User: The target is the Streptomyces universal stress protein UspA.

Target sequence: MSNGGALGSLVVVGVDGSSSSNAAVVQAAREAQRRRAKLRVVHAFSWPVGPMYAPLDPSPFNRMAHDAAQHAESVAPGVEATGTVMIGGAVSVLTAESRAADLVVVGSRGLGGFIGILLGSTAVSLAAHGECPVLVVREEPDHIGPIVLGVDGSPHGEEAIDFAFAEAALRRTEIVAMHAWLPDYAPAGTGVESAERLLALALAGRREKYPDVVVGQDVVSGETREALIEASRTAQLMVVGARGRGGFSGLLLGSVSQALLHHAHCPVAVVRGKA

Starting minibinder: MDIELEFVEREDPDIMIFKKPSGILVSAYILEDDGYANLLSDNIEDNGGYLGRIPVEELEELEKQ

The predicted pose of the binder on its target:
Amino acid sequence: MSNGGALGSLVVVGVDGSSSSNAAVVQAAREAQRRRAKLRVVHAFSWPVGPMYAPLDPSPFNRMAHDAAQHAESVAPGVEATGTVMIGGAVSVLTAESRAADLVVVGSRGLGGFIGILLGSTAVSLAAHGECPVLVVREEPDHIGPIVLGVDGSPHGEEAIDFAFAEAALRRTEIVAMHAWLPDYAPAGTGVESAERLLALALAGRREKYPDVVVGQDVVSGETREALIEASRTAQLMVVGARGRGGFSGLLLGSVSQALLHHAHCPVAVVRGKA
Amino acid sequence: MDIELEFVEREDPDIMIFKKPSGILVSAYILEDDGYANLLSDNIEDNGGYLGRIPVEELEELEKQ
């Protein structure tokens, strides 16, 4: 019996001083507040690799992490936030943190221009390798629309459905569960009714578990990536599984999650299914 | 391209699967209409699991082999 499993809830946010990581801190603070979780602000620092090494003063990184934690507490009063600098590559550090966290939050991009765009790769890699849900935050205006949940009936998607309902309950907002399909590629004898049934079956049992969450169902004729990206323009949060229905057995991310990480207009939660 | 890859299969129109000589899988994602793909490695020790952006036509040449 897991009677004490809720104690020590933890949200982790990765920061590097960029504007998108500052947006990530704000979202992580709100998540921690809603969850009544602690917030750990982590800056991962790698030692430069090359023929000339110089000792680095860590004080600026400690100040950045501390300032981000203070900012989080100012945005979300009552949240206990701590700032930590950890040695290592951002993906390695945050993947390790994901083993103990309930949620890892990162910005969609890192510092500066092309040469300094490492956090974008961090977000994609963390979504692929993370061991808890990963929330990727863009520097976008907050939306007041629903949580949009992408559904394709895959067993890999069960955890994403549960994540979306838990988030909707915490946020006291509705879900739009969206399934996109292409009639021209559907097996013979299938129609919109089959797509509607797939969506209804995927959601089965969740309304009973979350009776206060309003869920709408939206079956869209069209390409999945385009439909979800368009829905993200008004959604407050987009939730998808890391993988979809099809797939090479070793694939870590599907094309839908990749497209949303790169093109969505709202925060994207990527939720990995359990093996 | 500085990465030695062997084509394994095309998962769907937008995903190609490759393998390094070591046997580590590399997924190439065609995400944008700019002619490039993002490469992800199954090995997090490979630059944190991200191998960069590669022109799709270079990957398609490997697919032909």
């Amino acid at each position: 019996m897991s009677n004490g499993g809720a104690l020590g809830s933890l949200v982790v946010v990765g920061v590097d001083g960029s504007s998108s990581s500052n947006a990530a801190v704000v979202q992580a603070a709100r998540e921690a507040q809603r969850r009544r979780a602690k917030l750990r602000v982590v800056h991962a620092f790698s030692w430069p690799v090359g023929p000339m090494y110089a000792p680095l003063d860590p004080s600026p990184f400690n100040r950045m992490a501390h300032d981000a934690a203070q900012h989080a507490e100012s945005v979300a009063p009552g949240v206990e936030a701590t700032g930590t600098v950890m040695i290592g590559g951002a993906v390695s550090v945050l993947t390790a943190e994901s083993r103990a966290a309930d949620l890892v939050v990162v910005g969609s991009r890192g510092l500066g221009g092309f040469i300094g765009i490492l956090l974008g790769s961090t977000a994609v890699s963390l979504a692929a390798h993370g061991e808890c849900p990963v929330l990727v935050v863009r520097e976008e205006p907050d939306h007041i629309g629903p949580i949009v949940l992408g559904v394709d009936g895959s067993p890999h998607g069960e955890e994403a459905i549960d994540f979306a309902f838990a988030e909707a309950a915490l946020r006291r907002t509705e879900i739009v569960a969206m399934h996109a399909w292409l009639p021209d590629y559907a097996p013979a004898g299938t129609g919109v009714e089959s797509a509607e049934r797939l969506l209804a079956l995927a959601l089965a049992g969740r309304r009973e578990k979350y009776p206060d969450v309003v869920v709408g169902q939206d079956v869209v004729s069209g390409e999945t990536r385009e439909a979800l990206i368009e829905a993200s323009r008004t959604a407050q949060l987009m939730v998808v599984g890391a993988r979809g229905r099809g797939g090479f057995s070793g694939l870590l991310l599907g094309s839908v999650s990749q497209a949303l990480l790169h093109h969505a207009h709202c925060p994207v939660a990527v939720v990995r299914g359990k093996a | 391209m500085d990465i030695e890859l062997e084509f394994v299969e095309r998962e769907d129109p937008d995903i190609m699967i490759f393998k390094k000589p070591s046997g580590i899988l590399v997924s190439a994602y065609i995400l944008e209409d700019d002619g490039y793909a993002n490469l992800l490695s199954d090995n997090i020790e490979d630059n944190g699991g991200y191998l960069g952006r590669i022109p799709v036509e270079e990957l398609e040449e490997l697919e032909k082999q």

Every structure and binding outcome here is a computed prediction, not a measurement.

The first round is E9I, in the binder's first strand. The starting design has no reliable pose, so Glu9's contacts are unknown. Does this improve, impair or maintain binding?

Advisor: It likely maintains predicted binding. The pose stays uncertain, and the starting design remains the incumbent.

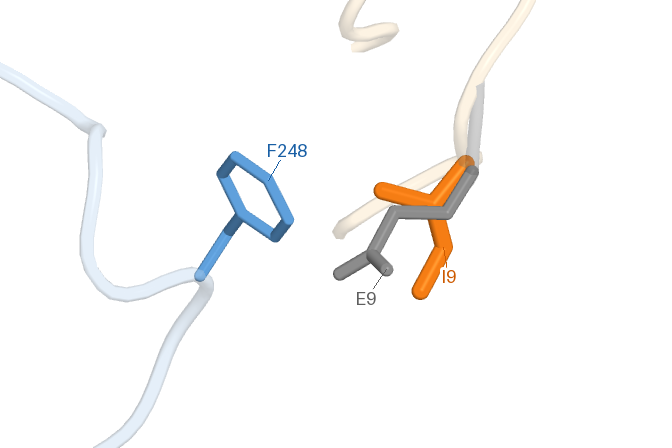
E9I beside target Phe248, with the old side chain gray, the new one orange and target residues blue. These views use one predicted model apiece and draw its polar contacts as dashes; only those that persist from model to model count as bonds in the text.

User: Is E11R/Y50F, in the first strand and a loop, a poorer binder than the incumbent?

Advisor: Yes, it is predicted to be poorer. Without a dependable pose, contacts cannot say why.

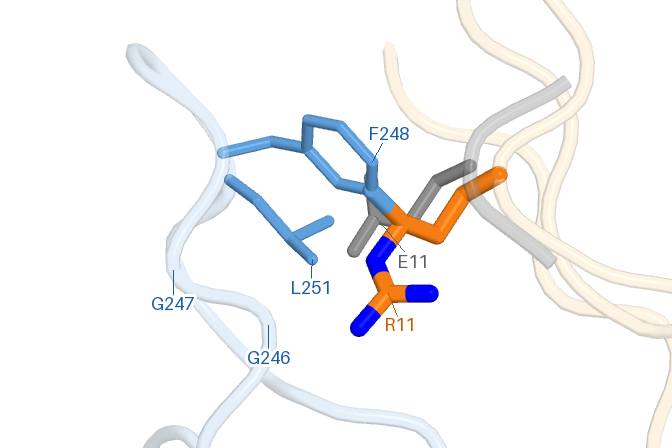
E11R with target Gly246, Gly247, Phe248 and Leu251.

User: Should I15Y/D42R, in the second strand and a loop, go forward?

Advisor: It is optional, as predicted binding seems unaffected. No clear pose emerges, and the incumbent stays.

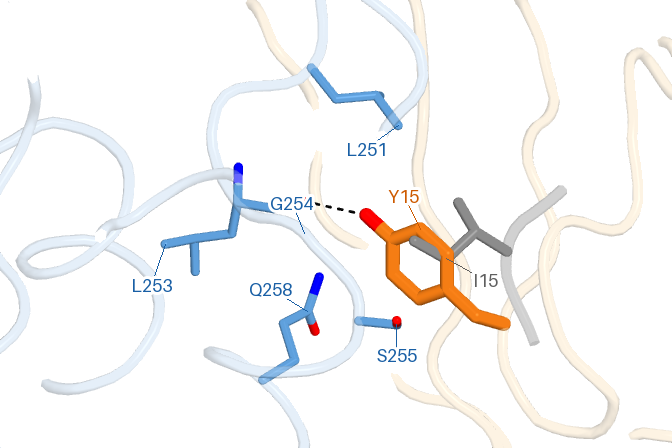
I15Y with target Leu251, Gly254, Ser255 and Gln258.

User: True or false: D14E/L31P/L40G, in a loop and the third and fourth strands, strengthens binding.

Advisor: False; modelled binding weakens. The pose is still unresolved, but proline and glycine both tend to destabilise strands.

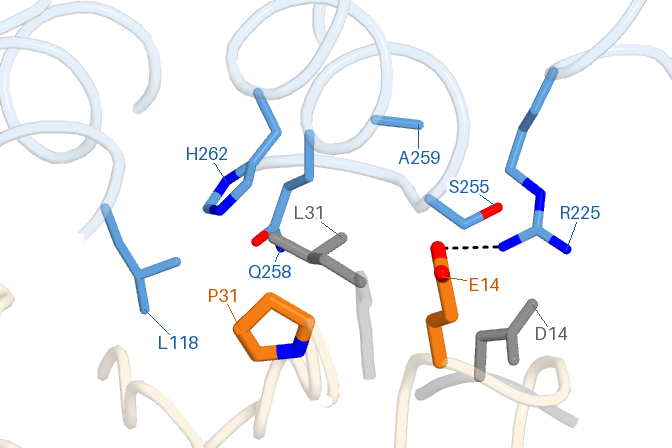
L31P and D14E with target Leu118, Arg225, Gln258 and His262.

User: Is I17W/L40H/G48F, in the second and fourth strands and a loop, worse at binding?

Advisor: Yes, it is predicted to be worse. The three new rings bring no settled pose, leaving the cause unclear.

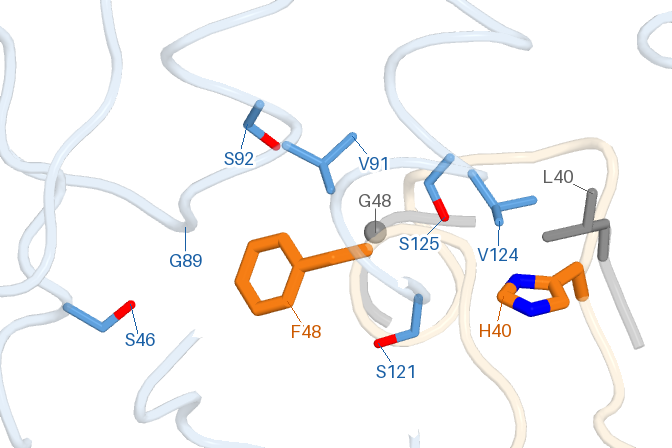
G48F and L40H with target Val91, Ser92, Ser121 and Val124.

User: Is L40R/G49S, in the fourth strand and a loop, a favourable change?

Advisor: No, it is computed to be unfavourable, again with no trustworthy contacts to explain it.

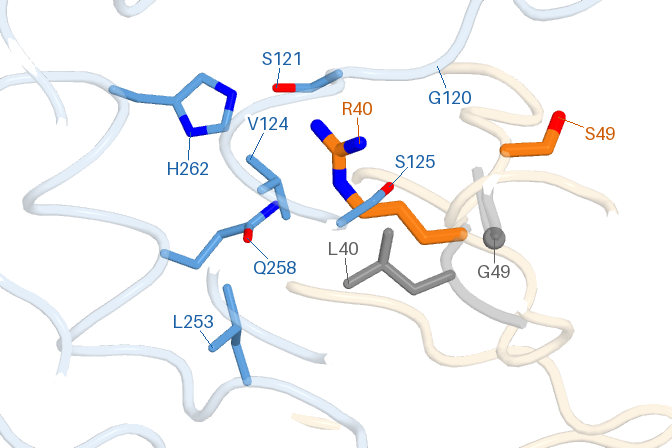
L40R and G49S with target Ser121, Val124, Ser125 and His262.

User: Estimate whether I15F/L40Y, placing aromatics in the second and fourth strands, improves, impairs or maintains binding.

Advisor: It likely improves predicted binding, and becomes the incumbent. A pose now emerges: binder Phe15 rests on target Gly254 and Ser255, and binder Tyr40 on target Ser121, Val124 and Gln258. Broad rings may cover these mostly small residues better than branched chains do, though neither mutation can be credited alone.

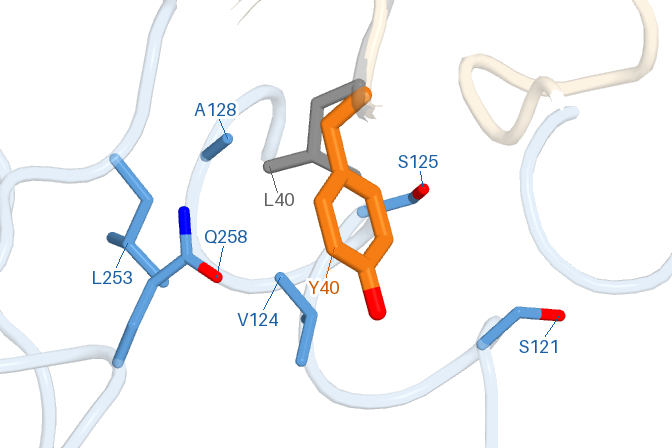
L40Y with target Ser121, Val124 and Gln258.

User: Binder Asp12, in the first strand, hydrogen-bonds to target Ser255. Is D12E a poorer binder than the incumbent?

Advisor: No, it is predicted to be far better, and is kept. Glu12 trades that bond for packing and a salt bridge with target Arg225, despite the like charge of target Glu223 nearby. Binder Phe15 and Ile17 gain contact with target Leu251, while binder Leu25 and Ser27 leave target Leu252. The extra methylene may allow charge pairing while the sheet settles into a better position.

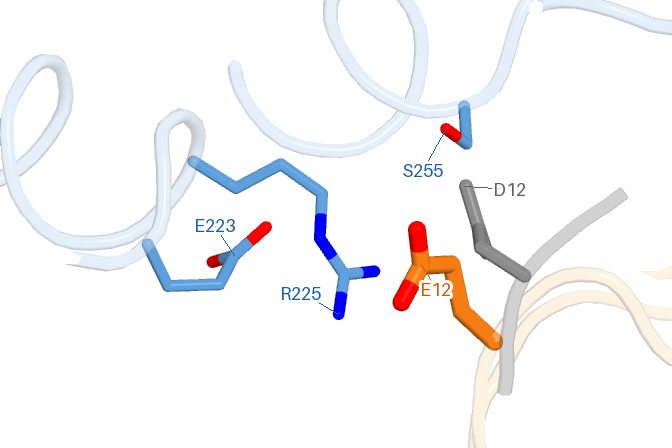
D12E with target Glu223, Arg225 and Ser255.

User: Binder Tyr29, in the third strand, lies against target Gln258, Ala259, His262 and His263, hydrogen-bonding to the last. Should Y29S go forward?

Advisor: No; it seems to undermine predicted binding. Ser29 makes only a hydrogen bond to target Gln258, and binder Asn38 loses its bond to target His262. Serine probably cannot replace the ring's coverage of this helix.

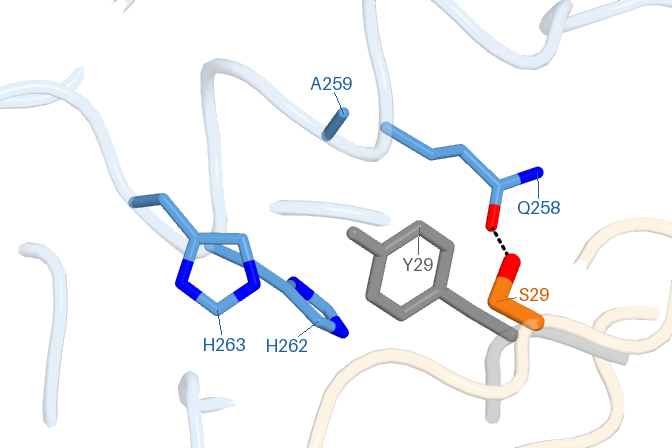
Y29S with target Gln258, Ala259, His262 and His263.

User: In the binder's loops, Gly48 bonds through its backbone to target Ser125, while Glu32 makes no lasting contact, nor does Pro55 in the fifth strand. True or false: E32L/G48Q/P55K strengthens binding.

Advisor: True, modelled binding improves, and all three join the incumbent. Gln48 keeps the backbone bond, nestles against target Gly89 and Val91, and hydrogen-bonds to the Ala90, Val91 and Ser92 backbone and the Ser92 side chain. The backbones of binder Asp42 and Gly49 gain bonds to target His129 and Ser125, respectively. Leu32 and Lys55 make no stable contact, so glutamine capping the start of a target helix is the likeliest explanation, though it is not isolated.

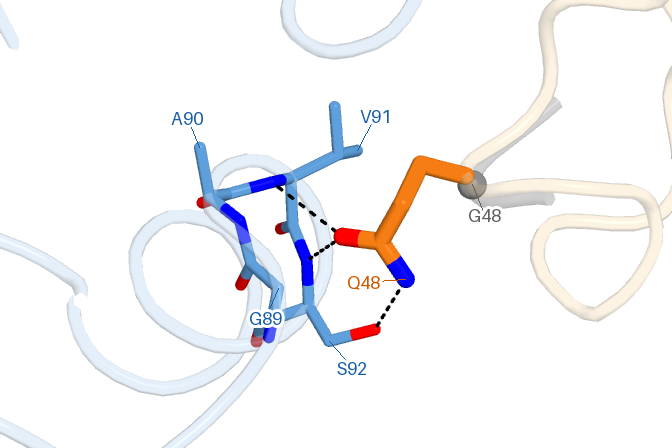
G48Q with target Gly89, Ala90, Val91 and Ser92.

User: Binder loop residue Ile44 touches target Val91 and His129. Is I44A worse at binding than the incumbent?

Advisor: Yes, it is predicted to be worse. Ala44 reaches only His129, suggesting that hydrophobic contact with Val91 matters.

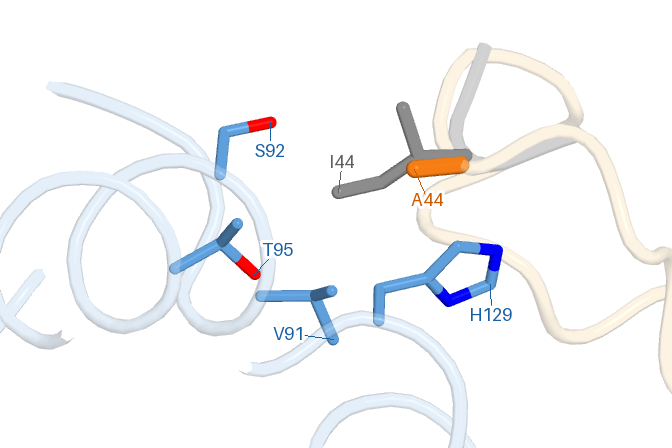
I44A with target Val91, Ser92, Thr95 and His129.

User: Binder Glu9 and Leu31 only graze target Phe248 and His262, respectively, while binder Gln48 caps the helix. Is E9F/L31Y/Q48L favourable?

Advisor: No, it is computed to be strongly unfavourable. Phe9 still just brushes Phe248, and Tyr31 meets target Leu118, His262 and His263. Leu48 retains target Val91 and Ser125 but loses the capping bonds, and the backbone bonds gained by binder Asp42 and Gly49 vanish. Losing this polar network plausibly outweighs the added packing, although three residues change together.

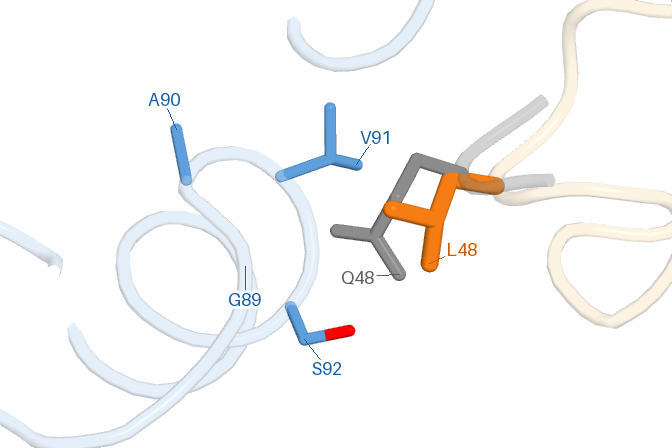
Q48L with target Gly89, Ala90, Val91 and Ser92.

User: D14W/Q48N/Y50H replaces that same glutamine, along with binder Asp14, salt-bridged to target Arg225, and binder Tyr50, resting on target Ser121. Does it improve, impair or maintain binding?

Advisor: It likely impairs predicted binding severely, and the pose becomes unreliable. Tryptophan cannot form the salt bridge, and asparagine may be too short to cap the helix, but the mutations' effects cannot be separated.

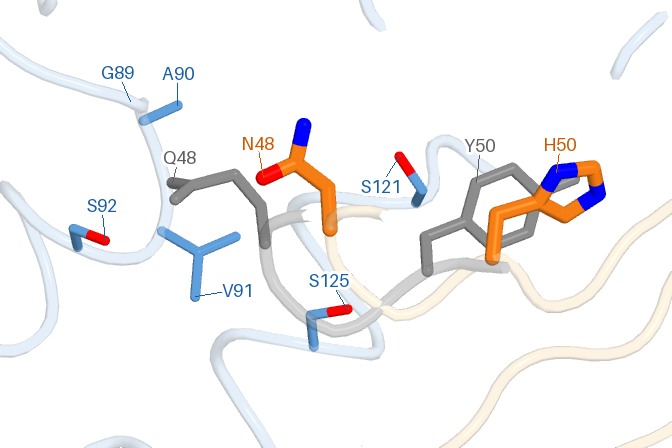
Q48N and Y50H, laid onto the earlier design's pose, with target Ala90, Val91, Ser92 and Ser121.

User: E12D/Y29F/D42E alters the binder's salt-bridging Glu12, its helix-covering Tyr29, and Asp42, which touches target Leu251 and Leu252 and bonds to His129 and the Leu252 backbone. Is this a poorer binder?

Advisor: Yes, it is expected to be poorer. Asp12 keeps the salt bridge and regains target Ser255, so the bridge alone seems not to explain glutamate's earlier advantage. Phe29 loses the hydrogen bond to target His263, and Glu42 the one to target His129. Packing persists, so those lost bonds are plausible causes.

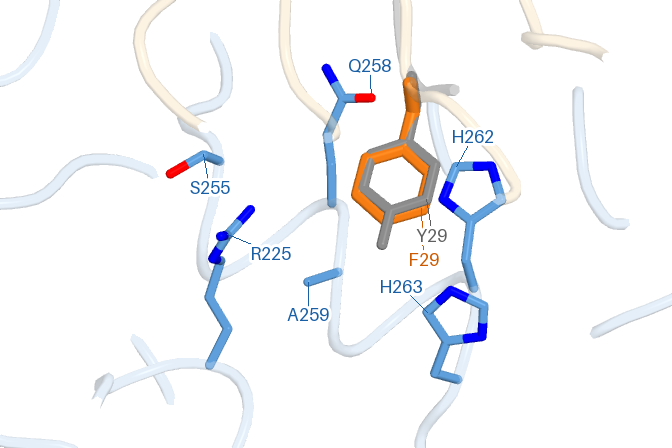
Y29F with target Ser255, Gln258, Ala259, His262 and His263.

User: Should Y29F/I44P go forward? It changes the same tyrosine and the binder isoleucine lying on target Val91 and His129.

Advisor: No; modelled binding suffers. Phe29 again packs without bonding to target His263, and Pro44, like alanine, misses Val91. Either loss could be responsible.

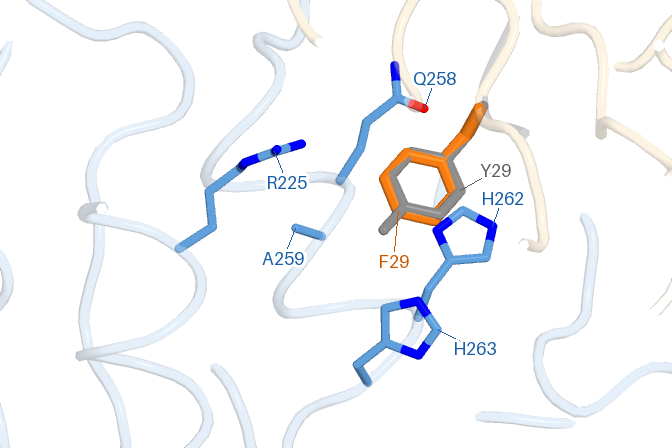
Y29F with target Gln258, Ala259, His262 and His263.

User: Binder Phe15 sits against target Leu251, Gly254, Ser255 and Gln258. True or false: F15Y strengthens binding.

Advisor: False; predicted binding weakens. Tyr15 keeps those contacts and adds hydrogen bonds to target Gln258 and the Leu253 backbone, so the contacts do not explain the drop. Perhaps stripping water from the hydroxyl costs more than its bonds return.

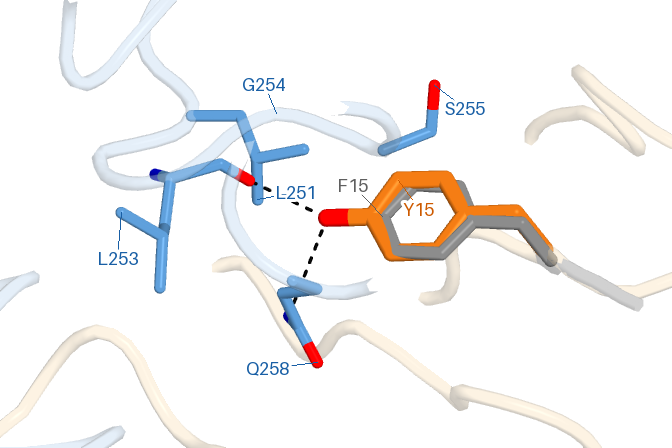
F15Y with target Leu251, Leu253, Gly254, Ser255 and Gln258.

User: Binder Ser41, in the fourth strand, skims target His129, and binder Asp42 links that histidine to the target's Leu251–Leu252 loop. Is S41T/D42L worse at binding than the incumbent?

Advisor: Yes, it is predicted to be far worse, with no dependable pose left. Leucine's side chain cannot hydrogen-bond to the Leu252 backbone, which may release the loop, though threonine could also contribute.

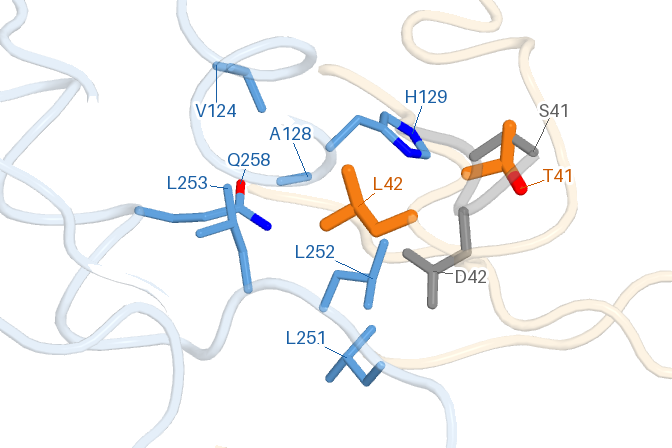
S41T and D42L with target His129, Leu251 and Leu252.

User: Which design is best overall, and what does this target want from a binder?

Advisor: The best carries D12E/I15F/E32L/L40Y/G48Q/P55K and is predicted to bind far better than the start, with a confidently modelled interface.

Final sequence: MDIELEFVEREEPDFMIFKKPSGILVSAYILLDDGYANLYSDNIEDNQGYLGRIKVEELEELEKQ

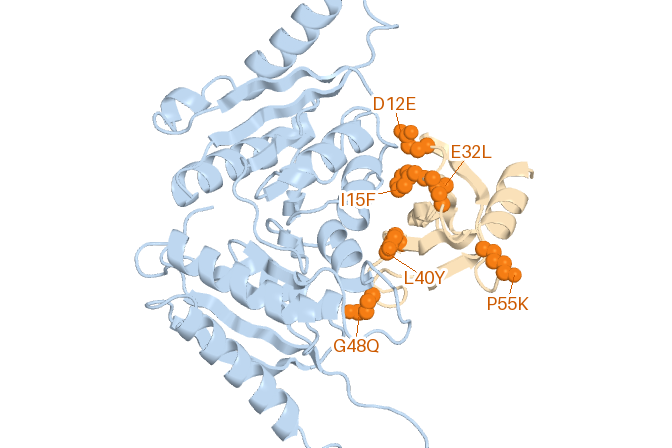
The final complex, with the target pale blue, the binder pale orange and side chains that differ from the start as orange spheres.

The predictions favour aromatics on the binder's sheet: Phe15 against target Leu251, Gly254, Ser255 and Gln258, Tyr29 along the target helix from Gln258 to His263, and Tyr40, which now touches target Val124 and hydrogen-bonds to His262. Binder Val8, Ile17 and Leu25 add hydrophobic cover for the target loop bearing Phe248 and Leu251.

Around this core, they favour polar side chains of suitable length: binder Glu12, alongside Asp14, pairing with target Arg225, binder Asp42 bonding to the target Leu252 backbone, and binder Gln48 capping the target helix at Ala90 to Ser92. Binder position 44 seems to need a hydrophobic side chain large enough to reach target Val91.

Single mutations argue against shrinking binder Tyr29 or Ile44 and against adding a hydroxyl to Phe15. Combined mutations suggest, less certainly, avoiding hydrophobic replacements or length changes at binder positions 42 and 48, and keeping proline and glycine substitutions out of the strands.